# Editing a nanobody against a DUF3841 protein

Our target was a DUF3841 domain-containing protein from Bacillota: MKEKIRIWTRQDKNILDVLEKEQRYIVKREYIENKLENCAKYYFEVYSWYTMKASEIVPIPNDVKYPIWVSITPDFMLQRTPGTVILELLVDKDLVIVTDTEKWGRVVNLWYVPLSKEDEEEYDKKLNNYGISNCSNAYISGFYPHLKSEIIKSWSRLFDNSYSLSNLKQGTIWEVKKEWVQKVIR

We started from this nanobody: DVQLVESGGGLVQAGGSLRVSCAASGRTSIINIMGWFRQAPGKEREFVAAISWAFGATYYADSVKGRFTISRDSAKNTVYLQMNSLKPEDTAVYYCAAGLFFSDDPPTGPEDFQYWGQGTQVTVSS

Computed backbone of the complex, before any changes:
Amino acid sequence: MKEKIRIWTRQDKNILDVLEKEQRYIVKREYIENKLENCAKYYFEVYSWYTMKASEIVPIPNDVKYPIWVSITPDFMLQRTPGTVILELLVDKDLVIVTDTEKWGRVVNLWYVPLSKEDEEEYDKKLNNYGISNCSNAYISGFYPHLKSEIIKSWSRLFDNSYSLSNLKQGTIWEVKKEWVQKVIR
Amino acid sequence: DVQLVESGGGLVQAGGSLRVSCAASGRTSIINIMGWFRQAPGKEREFVAAISWAFGATYYADSVKGRFTISRDSAKNTVYLQMNSLKPEDTAVYYCAAGLFFSDDPPTGPEDFQYWGQGTQVTVSS
């Protein structure tokens, strides 16, 4: 019997209708576009990278293009807001990709993911030599292709479990199946 | 770790405008989102507005949409809240907040933010 874990996700309440009708929920591009409006370009670029790399760890279903974020501990469960529900799920542990929250925070902000405190300090000095105070500008500007390449290369460290940058972890799954739902917190 | 310093609060007449600022210092590399909450006497702290750091996506409480504008200066690690058409109901202590977590949902609860400033008083007279 496969090892199972308990995870939590806050979703729009319409997920309940989707699960009842279709037995399954996935993220669709239009949900993201409606949420982000005109700020979506780099968000989709980061998530395209994430989905490509994460699919090498947990096979992605053919119709899925985006992950669903989940809490893997009760201490970091998102609070319900108007129009949302929290689903408590019981899923096979092998379906959940766990990442360090600081590493993810750097990736989603288009920042370098360091190997160590010393490595971070050395990279900050490199940016300062170019007059760059925020690593995102090295990525976005178009004038620093070698810095951008180093930044993107560093993102694979998101999946390197040999070390952590923080004590906090989070997870992703590709889909929610109705049969995984143990509790609905309204 | 991360330090947040608000400035720009004060007394203003109803219908007026005020801009508050929040400068982040210390370990700012871990900040994914910055925002503003407010707390009026006898009320719970409530969300006002937030901006994501890399993408500049903005989020507003319904009570301030169309009147308040959040913006950032990433070179200075500073966010601004421009408050126009102020009402007596906007009177509160305004707190700057910074968050580490990223979620697909808008971050609107205090628990979504790990670092807080000391607050700046905004008073709107009738």

Let's look at the site. The binder's CDR1 lay against target E102, G105, R106 and W111, with CDR2 beside target Y42, Y43, V108 and N109. CDR3 reached from those aromatic residues to target R10 and Q79.

All structures and binding outcomes here were computed, not measured. Numbering is sequential along each chain, with no antibody scheme. Edits are always in the binder, and each mutant was compared with the parent sequence, the best design up to then.

## 1. A54H and D104V

With A54H and D104V, predicted affinity fell. Binder A54 had hydrogen-bonded through its backbone to target N109, and D104 to target Y43 and the K35 backbone. Valine lacks a polar side chain and histidine needs more room, but the mutant had no reliable pose to test either explanation. We kept the starting sequence.

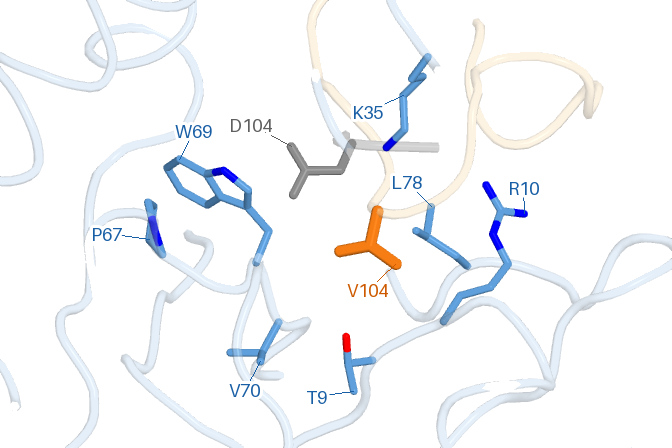
D104V overlaid on the earlier pose near target R10, K35 and W69, with the old side chain gray, the new one orange and target residues blue. Throughout, dashed lines are the polar contacts of just the one model drawn; the text follows the consensus of the predictions, so the two can differ.

## 2. F102P

F102P made the modelled interaction much stronger. The phenylalanine had rested against target Y43, Y47 and V108; in a shifted pose, proline met target W69 and Q170. Binder F55 now reached target Y47, and binder S29 hydrogen-bonded to target E102. Proline's compact, rigid ring probably let the loop settle differently. This became the parent sequence.

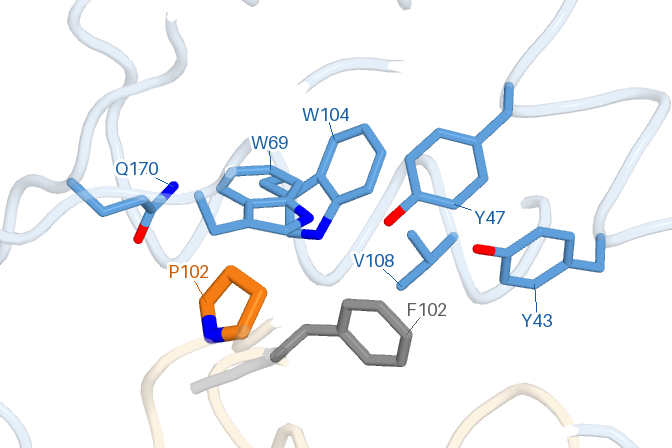
F102P among target Y43, Y47, W69, V108 and Q170.

## 3. N32F and D105T

Predicted affinity rose with N32F and D105T. Binder position 32 went from no lasting contact to grazing target W104. Threonine traded the aspartate's salt bridge to target R10 for a hydrogen bond, and also nestled against target Q11 and T84. A small polar group may suit that spot, though either edit could have helped. Both were carried forward.

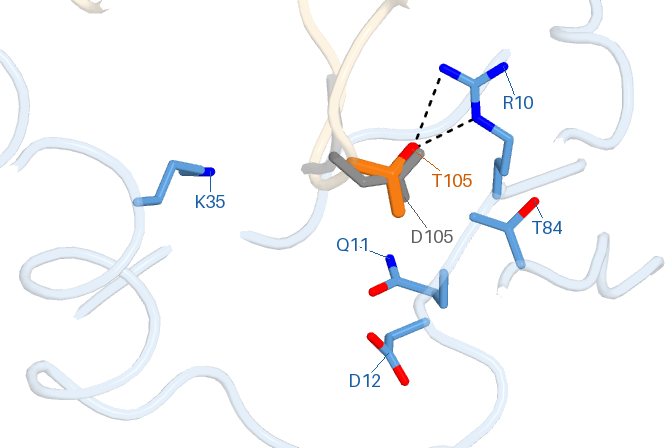
D105T beside target R10, Q11 and T84.

## 4. R27G, D104E and D112N

The modelled interface deteriorated after R27G, D104E and D112N. Salt bridges vanished between binder R27 and target E102, and between binder D112 and target R10. Binder D104 had hydrogen-bonded to target Q11 and the W69 backbone, whereas glutamate lay against target R29 in a different pose. These polar links may have anchored the old orientation. The parent sequence stayed.

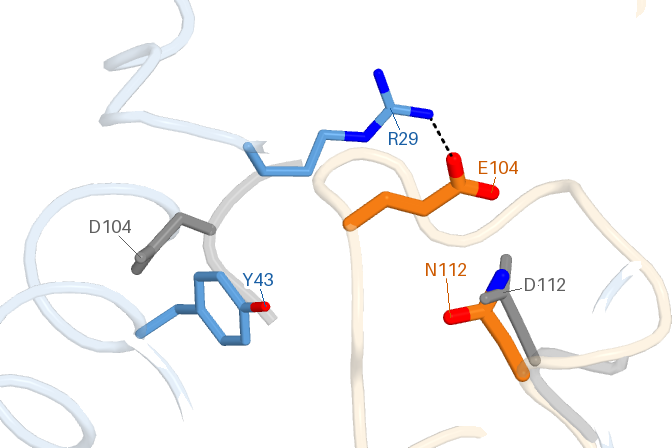
D104E and D112N with target R29 and Y43, the old binder overlaid on the new pose.

## 5. T28V and A57W

T28V with A57W gave lower predicted affinity. Yet valine sat against target W111 and tryptophan against target K35, where the smaller originals had only brushed the surface. The contacts don't explain the loss, and neither edit was kept.

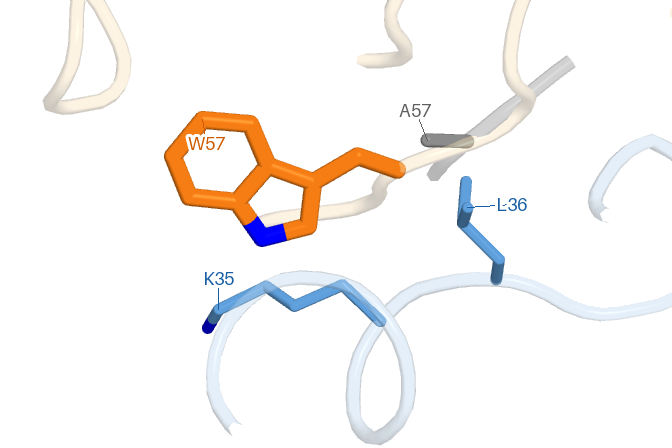
A57W next to target K35 and L36.

## 6. Y59E and D112A

For Y59E and D112A, predicted affinity fell sharply. Binder position 59 only skimmed target K35, before and after. Alanine, however, gave up the salt bridge to target R10, and binder D104 lost hold of target Q11. The missing charge seems the likelier cause, though it wasn't tested alone. We discarded this mutant.

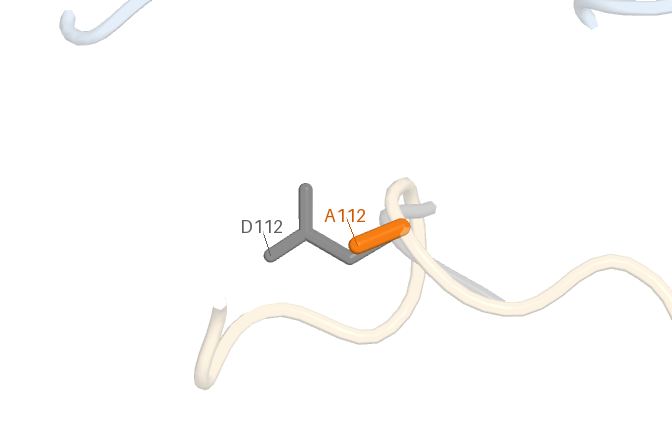
D112A, with the old binder overlaid on the new pose and no target residue near enough to draw.

## 7. I30V, P102A and T105R

Combining I30V, P102A and T105R made the modelled interaction much weaker. Binder I30 had touched target E102, P102 had fitted against target W69, W104 and Q170, and T105 had hydrogen-bonded to target R10. Losing proline's rigidity or bringing two arginines together could hurt, but no trustworthy pose emerged. The parent sequence stood.

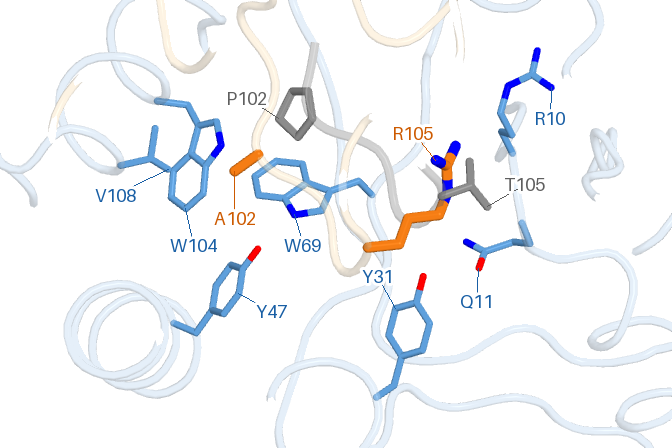
P102A and T105R near target R10, Q11, W69 and W104.

## 8. S29D and S103P

S29D and S103P left predicted affinity far lower. Binder S29 had hydrogen-bonded to target E102, which an aspartate might repel. Binder S103 had made only glancing contacts, but proline there could distort the loop. With the pose uncertain, both remained guesses, and both edits were dropped.

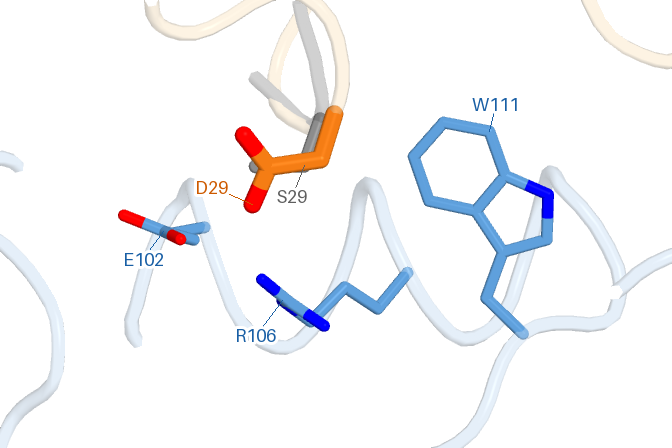
S29D overlaid on the earlier pose, with target E102, R106 and W111.

## 9. L100H and E111G

The modelled interface improved with L100H and E111G. Histidine settled against target L168, which leucine had only grazed, while glycine gave up most of the glutamate's contact with target Q79. The flat ring may have fitted better, or glycine may have relaxed CDR3. Both entered the parent sequence.

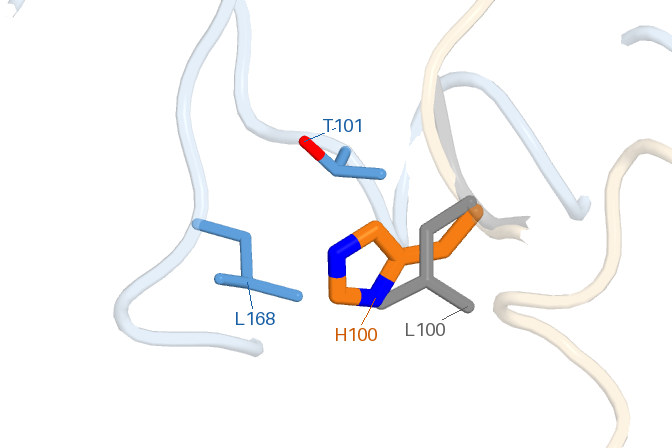
L100H beside target T101 and L168.

## 10. T28I, A57F and F101R

T28I, A57F and F101R together raised predicted affinity. Isoleucine reached target W111, where threonine had no stable contact. Binder F57 covered target K35, L36 and Y43, which alanine had scarcely reached. Arginine kept the old contact with target F76, added L78, and hydrogen-bonded to the target's D75 and M77 backbone, as a phenyl ring cannot. We couldn't divide the credit, and kept all three.

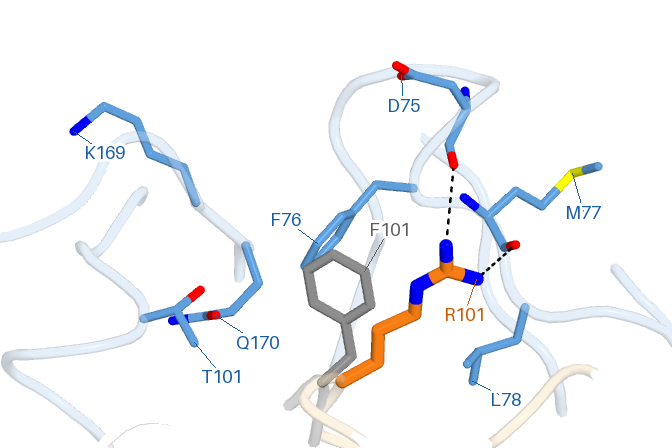
F101R alongside target D75, F76, M77 and L78.

## 11. Y59F and T105K

With Y59F and T105K, the modelled interaction got weaker. Binder position 59 had no persistent contact either way. Lysine lost the threonine's hydrogen bond to target R10 and sat near the similarly charged target K35, while binder S103 and D104 lost hydrogen bonds too. This basic patch probably disfavored another positive charge. We retained the parent sequence.

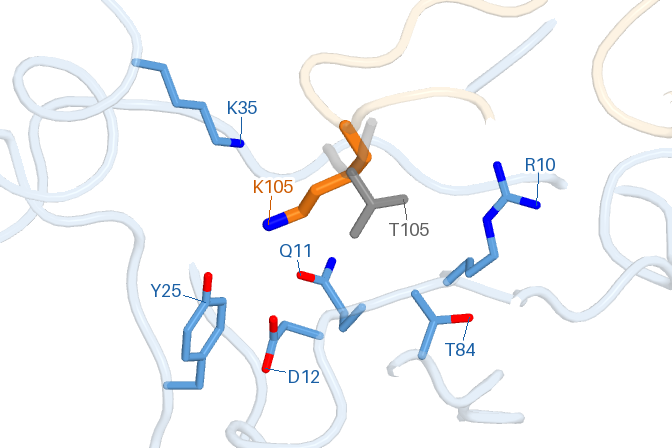
T105K near target R10, Q11, K35 and T84.

## 12. I30D and G111F

Predicted affinity was lower for I30D with G111F. Phenylalanine gained contact with target Q79, which glycine had hardly reached. But where isoleucine had lain against target T101 and E102, aspartate put a negative charge beside that glutamate, and binder F32 left target T101 and W104. Repulsion plausibly outweighed the gain, and neither edit went forward.

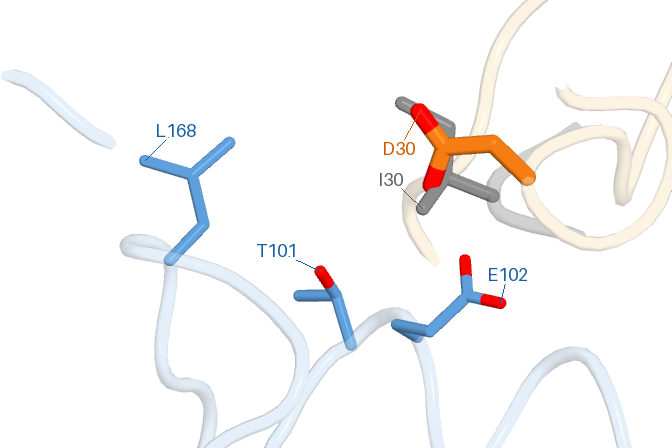
I30D facing target T101, E102 and L168.

## 13. F57G and D112R

After F57G and D112R, the modelled interface deteriorated badly. Glycine removed the ring that had covered target K35, L36 and Y43, and arginine reversed the charge that had paired with target R10. Either might have been costly, but the mutant could not be placed with confidence. The parent sequence remained.

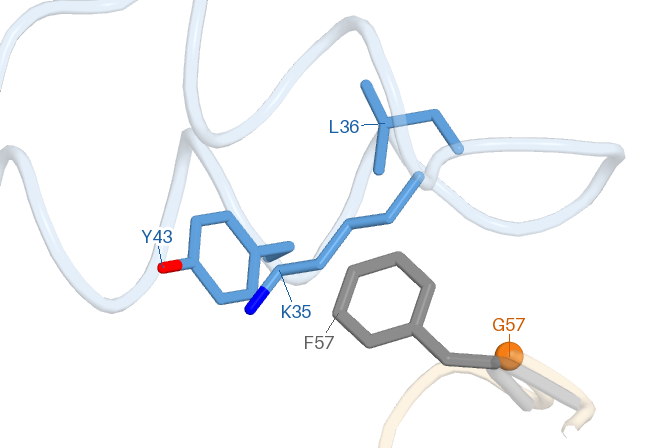
F57G overlaid on the earlier pose, with target K35, L36 and Y43.

## 14. R27H, T58Y and R101N

R27H, T58Y and R101N lowered predicted affinity. Tyrosine made new contact with target E37 and N38. Histidine, though, offered target E102 a hydrogen bond in place of a salt bridge, and asparagine kept only target L78, losing the backbone hydrogen bonds. The arginines' reach and charge were probably missed, and we set this mutant aside.

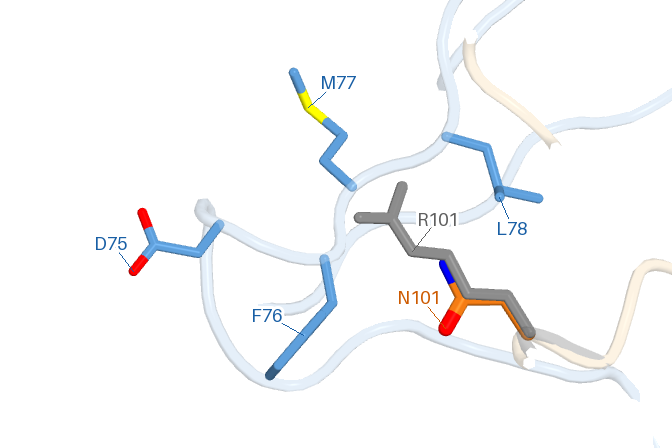
R101N beside target D75, F76, M77 and L78.

## 15. P102G, T105F and P107L

Predicted affinity fell steeply with P102G, T105F and P107L. In a shifted pose, glycine lost the proline's contacts with target W69 and Q170, and phenylalanine lay against target K35 instead of R10, Q11 and T84. Binder position 107 still only brushed target R10. Removing prolines and adding bulk may have unsettled CDR3. None was adopted.

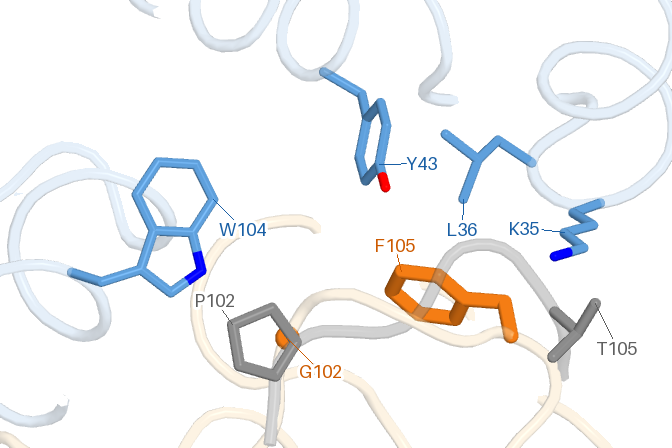
T105F and P102G with target K35, L36, Y43 and W104, the old binder overlaid on the new pose.

## What this target wants

The best design was mutant 10, carrying T28I, N32F, A57F, L100H, F101R, F102P, D105T and E111G. Its interface was confidently modelled, and its predicted affinity was far higher than at the start: DVQLVESGGGLVQAGGSLRVSCAASGRISIIFIMGWFRQAPGKEREFVAAISWAFGFTYYADSVKGRFTISRDSAKNTVYLQMNSLKPEDTAVYYCAAGHRPSDTPPTGPGDFQYWGQGTQVTVSS

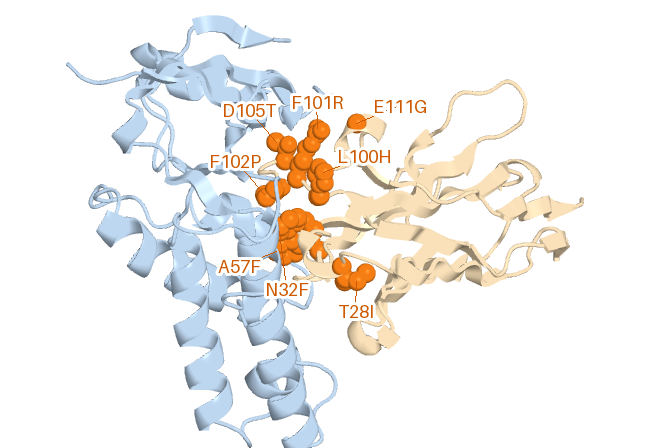
The final complex, with the target pale blue, the binder pale orange and changed side chains as orange spheres.

So what did the predictions favor? The clearest case was proline at binder 102, against target W69 and Q170; the other preferences came from grouped edits or contacts alone.

In CDR3, they favored small polar residues at binder 103 and 105 and aspartates at 104 and 112, serving target R10 and Q11. Binder R101 supplied a long hydrogen-bond donor to the target's D75 and M77 backbone, and binder H100 a ring against target L168.

In CDR1, target E102 was best met by a positive charge at binder 27, a hydroxyl at 29 and a nonpolar side chain at 30, with binder I28 against target W111. Phenylalanines at binder 32, 55 and 57 covered the target's helical surface around W104, V108 and Y43.

The predictions argued against acids at binder 29 or 30, basic or bulky residues at 105, and giving up P102 or the negative charge at 112. Extra contact alone did not ensure higher predicted affinity.